# Designing a minibinder against tagatose-bisphosphate aldolase

The target is tagatose-bisphosphate aldolase from the Terrabacteria group.

Target sequence: MAEDLPFFLELVSYDASGLDVKGADYAKAKPHKVNEMMKEFSAEKYHVDVLKVEVPVNMTFVEGYSDGEVVYSQDEAAKYFVEQSQASHLPFIFLSAGVSAELFRDTLRFAKEAGSTFNGVLCGRATWADGVPVFVQDGEQAAIEWLQTQGKQNIDELNEVLKTTATPIK

Starting binder: EEEVPAEIAESFEYDGNTYYIVQDIKNNVYFFRMDKDGNVIFLGATIDSSDLEITAEFYYDEDGELRVRVRRRRR

The two are predicted to dock like this:
Amino acid sequence: MAEDLPFFLELVSYDASGLDVKGADYAKAKPHKVNEMMKEFSAEKYHVDVLKVEVPVNMTFVEGYSDGEVVYSQDEAAKYFVEQSQASHLPFIFLSAGVSAELFRDTLRFAKEAGSTFNGVLCGRATWADGVPVFVQDGEQAAIEWLQTQGKQNIDELNEVLKTTATPIK
Amino acid sequence: EEEVPAEIAESFEYDGNTYYIVQDIKNNVYFFRMDKDGNVIFLGATIDSSDLEITAEFYYDEDGELRVRVRRRRR
Repeated sequence: MAEDLPFFLELVSYDASGLDVKGADYAKAKPHKVNEMMKEFSAEKYHVDVLKVEVPVNMTFVEGYSDGEVVYSQDEAAKYFVEQSQASHLPFIFLSAGVSAELFRDTLRFAKEAGSTFNGVLCGRATWADGVPVFVQDGEQAAIEWLQTQGKQNIDELNEVLKTTATPIK
Repeated sequence: EEEVPAEIAESFEYDGNTYYIVQDIKNNVYFFRMDKDGNVIFLGATIDSSDLEITAEFYYDEDGELRVRVRRRRR
């Protein structure tokens, strides 16, 4: 009965040669890998309605965001966000990729200022992961209360950022 | 009154129950418990659910992947 549900396709980059996907060497390759997958799976033969994709750079290696090694200047990172937006005619939403909620929100602001046309996010672990230790240590009711307070706050903060950063799907 | 597109973000077992963290496309998070008899109990969410009935059905698709349907209905 629900044959008209949108087709969301998740694309996650990897390195066949075994580079650590969280490392600086992978960060150098990441924009190309992300954008090539987006270009390929935007072809009409795949019938995708929305792409779920990674942020095209590793923000922890961007000038001003890194605590150590810098792989990208801010201008380079901004260029990669624009190139990602131009890689596909389809709506696309970002995966959070395991960064902190604060870094992810800063990433969305950076993407918007860079000129990215991303349409939304799917922010999994950043919103709820801190509730798991609460469950383990203090039990089910404490986890529910955490979700309804701190978890809700995490979502509200994300949604406030999205109001000014995400491009509405046409 | 509505079905919300959602995905299982995490599951874990504790004290004979399976717990599911479920996230919908608007990034709302839902917490469910499934007991050993397969009953699914809604525990809480990041939205105000005081005047909502929230339910979930967990099922295996044709590829054997566990999936979820979330429904929300005003009381």

All structures and outcomes here come from computational prediction rather than measurement, so real binding may differ.

## Strands and a loop facing the target's helices

What does F12V/N27S do to the starting design?

Result: The modelled interaction gets weaker. Binder Phe12 rests against target Phe135, whereas Val12 only grazes target Val132. Binder Asn27 hydrogen-bonds to the target backbone at Val121 and Cys123, and the shorter serine loses those bonds. Both replacements probably lack the necessary reach.

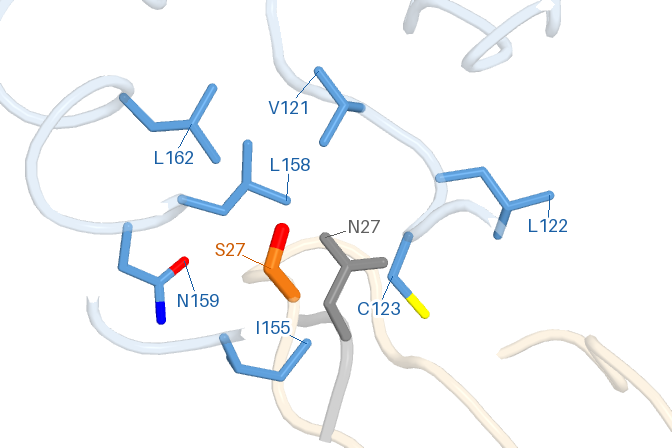
N27S near target Val121, Cys123 and Ile155, with the old side chain gray, the new one orange and target residues blue. The close-ups each come from a single predicted structure, whose polar contacts are dashed; the text counts only contacts that most of the models share.

How does the starting design respond to E10V/L43F?

Result: This pair is predicted to impair binding. Binder Val10 keeps the contact with target Trp128 and adds Arg125, while binder Phe43 retains target Ile144 but loses Glu140. Binder Gln23 switches backbone partners on the target, and binder Asn27 loses its hydrogen bond to target Val121. These disturbances may outweigh the added packing.

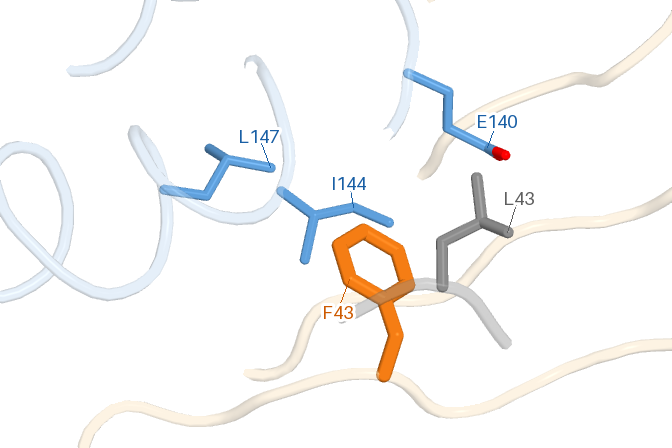
L43F beside target Glu140, Ile144 and Leu147.

What follows from R33E/T46D?

Result: Predicted binding falls sharply. In the starting design, Arg33 forms a salt bridge with target Glu140, and the binder's loop residue Thr46 nestles among target Leu147, Gly151, Lys152 and Ile155. The variant cannot be placed reliably, so repulsion from Glu140 and the cost of burying an aspartate are only plausible explanations.

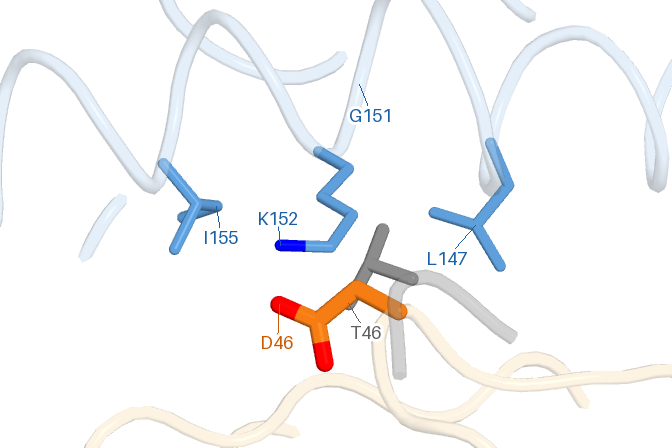
T46D with target Leu147, Gly151, Lys152 and Ile155.

How does F12L/L43E compare with the start?

Result: The modelled interaction is much weaker, with no dependable binding arrangement. The mutations remove the binder ring that meets target Phe135 and put a carboxylate where binder Leu43 touches target Glu140 and Ile144. Lost aromatic packing and charge repulsion could both contribute.

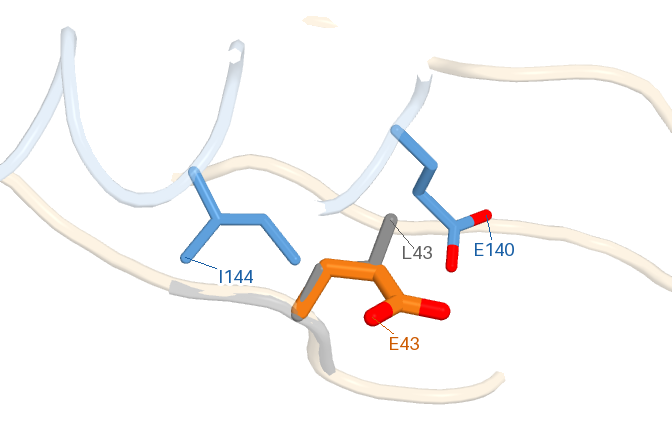
L43E near target Glu140 and Ile144, with the variant laid onto the earlier design's pose.

What is the effect of A9D/R33D?

Result: Binding is predicted to suffer, so the starting design remains the current lead. Aspartates replace binder Ala9, which lies against target Trp128, and binder Arg33, the partner of target Glu140. The variant's position is uncertain, but negative charge seems ill-suited beside either an indole ring or another carboxylate.

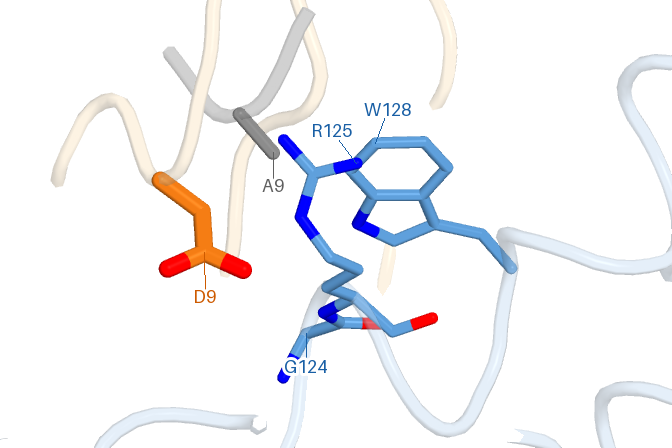
A9D beside target Gly124, Arg125 and Trp128.

## The target's N-terminal segment and helical face

What happens with P5Y/Q23M?

Result: The modelled interaction gets much stronger, and this variant becomes the current lead. In a binder loop, Pro5 has no consistent partner, whereas Tyr5 reaches target Phe8. Binder Met23 gives up glutamine's hydrogen bond to the backbone of target Gly124 but extends its packing from Leu122 to Cys123 and Trp128. Both mutations plausibly bury more nonpolar surface, though their contributions cannot be separated.

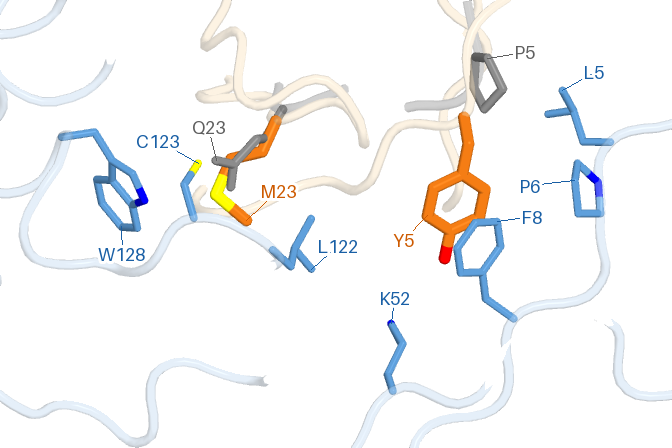
P5Y/Q23M with target Phe8, Leu122, Cys123 and Trp128.

How does adding Y19W/I47F affect this lead?

Result: It is predicted to improve binding, and both mutations carry forward. Like tyrosine, binder Trp19 meets target Phe135 and hydrogen-bonds to Glu140, while binder loop position 47 makes no lasting contact before or after. Binder Phe31 moves from target Phe135 and Ile144 to Ala143 and Leu147. The gain may reflect this repacking, since the mutated residues' own contacts do not explain it.

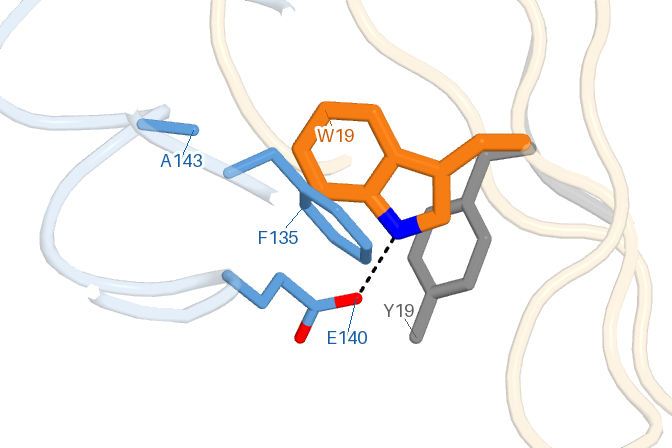
Y19W beside target Phe135, Glu140 and Ala143.

Where does E3L/Y14H/N28Q take the design?

Result: Predicted binding strengthens, making this the current lead. Binder Leu3 still touches target Leu5, now as a nonpolar partner, and binder His14 keeps target Phe135. Binder Gln28 brushes target Ile155 and Asn159, and the backbone of binder Lys26 gains a hydrogen bond to Asn159, although binder Trp19 loses its bond to target Glu140. No single mutation can take the credit.

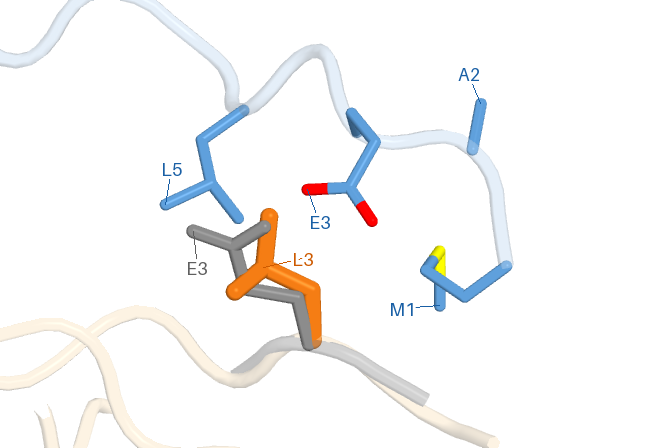
E3L in the binder, near target Met1, Ala2, Glu3 and Leu5.

What does Y5L/T46L do to the current lead?

Result: It is predicted to impair binding severely. Binder Leu5 keeps target Phe8 and adds Pro6. Binder Leu46, however, leaves target Leu147, Gly151 and Ile155 for Trp128 and Gln148, retaining Lys152, and the binder shifts. Leucine may be too bulky for the close approach that threonine makes over the target's glycine.

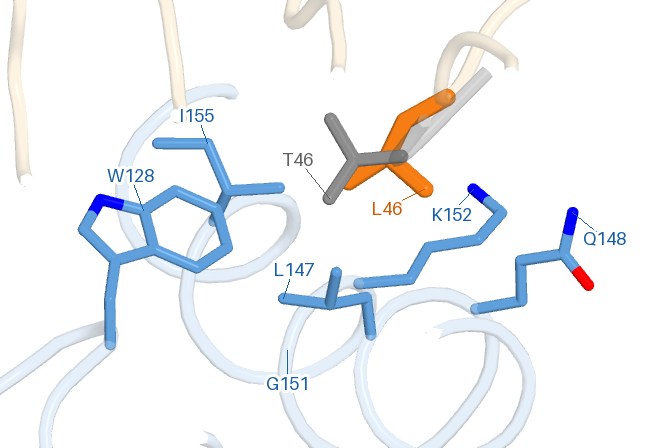
T46L among target Trp128, Gln148, Gly151 and Lys152.

How does A9Q/W19Y/Q28N fare?

Result: The modelled interaction weakens. Binder Gln9 still meets target Trp128, and binder Tyr19 restores the hydrogen bond to target Glu140 but loses Ala143. Binder Asn28 has no regular partner, and neighbouring Lys26 and Asn27 lose hydrogen bonds to target Asn159 and Cys123, respectively. The restored bond apparently does not compensate.

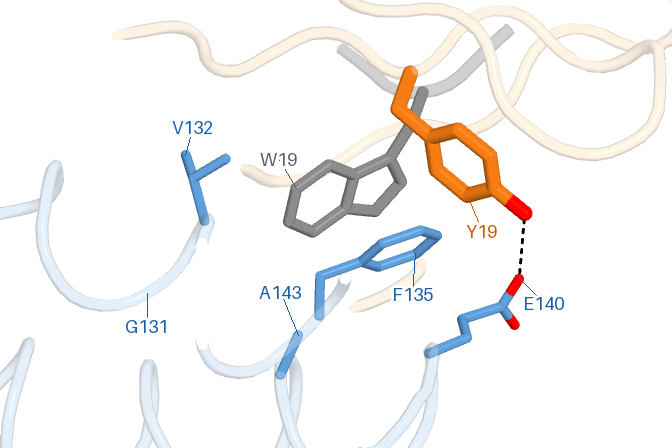
W19Y with target Phe135, Glu140 and Ala143.

What comes of I25Y/F31A?

Result: Binding is expected to decline. In the binder loop, Tyr25 contacts target Phe8 as isoleucine does. Binder Phe31 fits against target Ala143 and Leu147, whereas alanine scarcely reaches Leu147. Removing the ring probably leaves a gap, though the tyrosine could also matter.

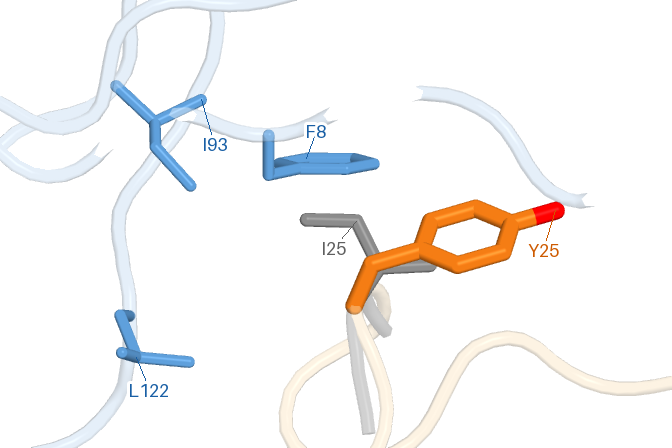
I25Y beside target Phe8, Ile93 and Leu122.

## Target Trp128 and the charged contacts

What is the outcome of V4A/A9V/Y30Q?

Result: The modelled interaction gets far weaker. Binder Ala4 still skims target Leu5, binder Val9 stays on target Trp128, and binder Gln30 loses tyrosine's faint contact with target Leu147. Elsewhere, binder Asn27 trades its hydrogen bond with target Asn159 for one with Val121, and binder Val29 loses target Ile155. These modest changes do not readily explain so large a drop.

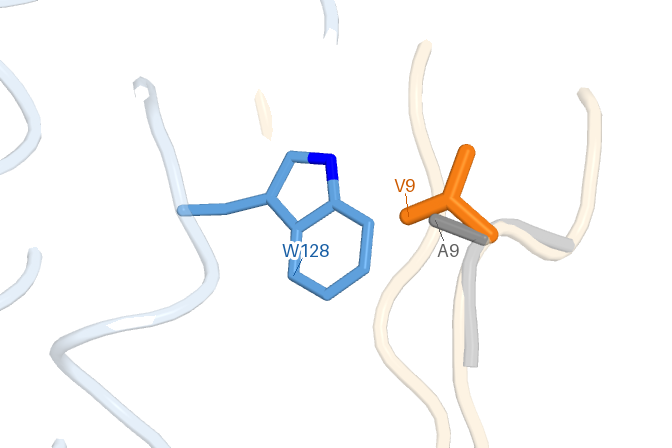
A9V against target Trp128.

How does E10D/T46V change the interaction?

Result: A large loss of binding is predicted. Binder Asp10 forms a salt bridge with target Arg125 but leaves Trp128. Binder Val46 keeps target Lys152 and Ile155 while losing Leu147 and Gly151. Valine is about the size of threonine, so the hydroxyl may matter, although this variant does not isolate it.

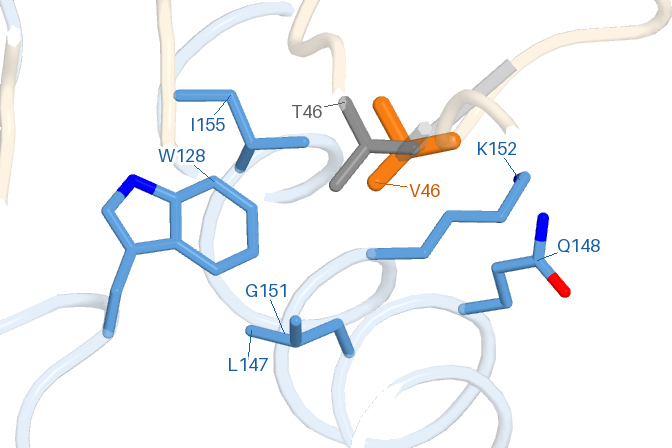
T46V near target Leu147, Gly151, Lys152 and Ile155.

What happens when the current lead takes L3S/E7A?

Result: The pair is predicted to impair binding greatly. Binder Ser3 hardly reaches target Leu5, and binder Ala7 cannot make glutamate's salt bridge with target Lys52. Removing that glutamate also ends a like-charge encounter with target Glu10, but the relief seems too small to offset the losses.

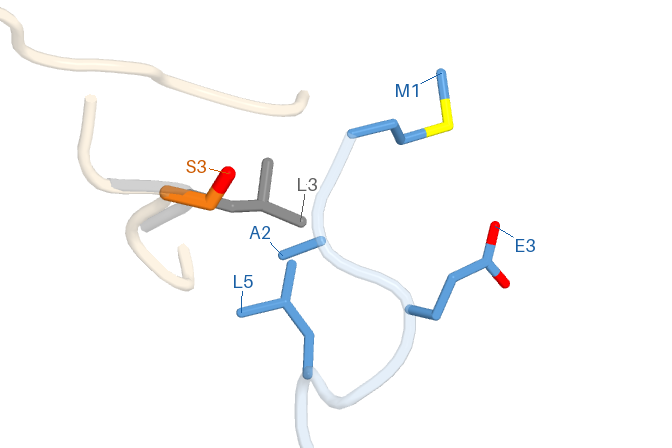
L3S in the binder, beside target Met1, Ala2, Glu3 and Leu5.

How does the combination A9V/E10D behave?

Result: Modelled binding is weaker. Both binder residues touch target Trp128, and Asp10 again pairs with target Arg125. As in the earlier A9V variant, binder Asn27 switches from target Asn159 to Val121 and binder Val29 loses target Ile155. The recurrence suggests that the branched valine alters how the binder's strands sit.

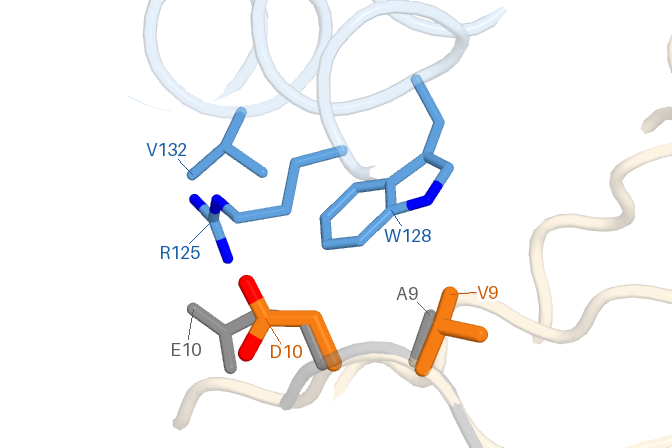
A9V/E10D with target Arg125, Trp128 and Val132.

What does Y5F/E10L/F31L produce?

Result: The predicted interaction weakens substantially. Binder Phe5 adds target Pro6, and binder Leu10 adds target Arg125 and Val132. Meanwhile, binder Leu31 exchanges target Ala143 and Leu147 for Phe135 and Ile144, binder Ala9 leaves target Trp128, and binder Asn27 loses its hydrogen bond to target Cys123. The new nonpolar contacts may come at the expense of the existing fit.

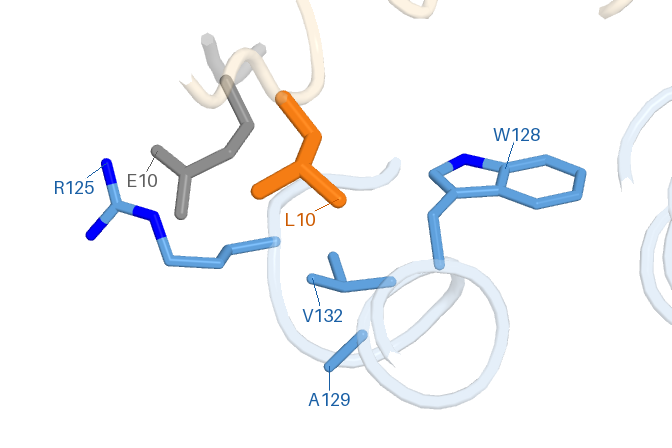
E10L in the binder, among target Arg125, Trp128, Ala129 and Val132.

## The whole interface

The best design carries E3L/P5Y/Y14H/Y19W/Q23M/N28Q/I47F. Its interface is modelled with confidence, and it is predicted to bind much better than the start.

Final binder: EELVYAEIAESFEHDGNTWYIVMDIKNQVYFFRMDKDGNVIFLGATFDSSDLEITAEFYYDEDGELRVRVRRRRR

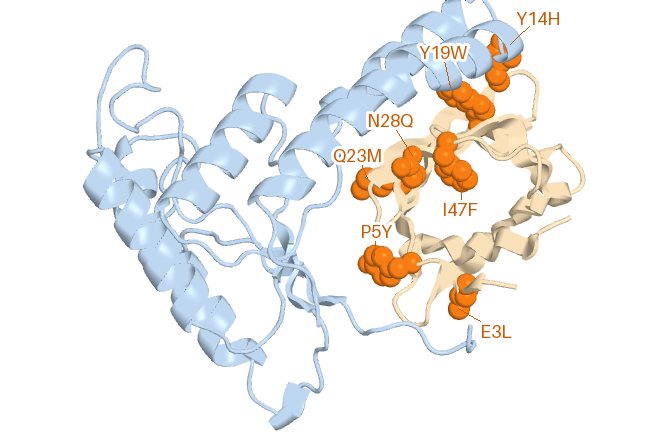
The final complex, with the target pale blue, the binder pale orange and side chains that differ from the start as orange spheres.

The predictions favor broad nonpolar coverage of this target, although every variant combines mutations, so preferences at single positions are inferences. Binder Leu3 covers target Leu5, binder Tyr5 and Ile25 meet target Phe8, and a flexible methionine at binder position 23 fits target Leu122 and Cys123. Rings at binder positions 12, 14 and 19 gather around target Phe135, while binder Phe31 covers target Ala143 and Leu147. Target Trp128 is served by the binder's small Ala9 together with Glu10, Ile21 and Val29.

Among the binder's polar residues, the predictions favor keeping Glu7 opposite target Lys52, Arg33 opposite target Glu140, Asn27 for hydrogen bonds to target Cys123 and Asn159, and compact Thr46 against target Gly151. They argue against acidic residues at binder positions 9, 33, 43 and 46, larger side chains at 9 and 46, and smaller ones at 12, 27 and 31. An added salt bridge or nonpolar contact is not expected to help if it displaces the contacts already there.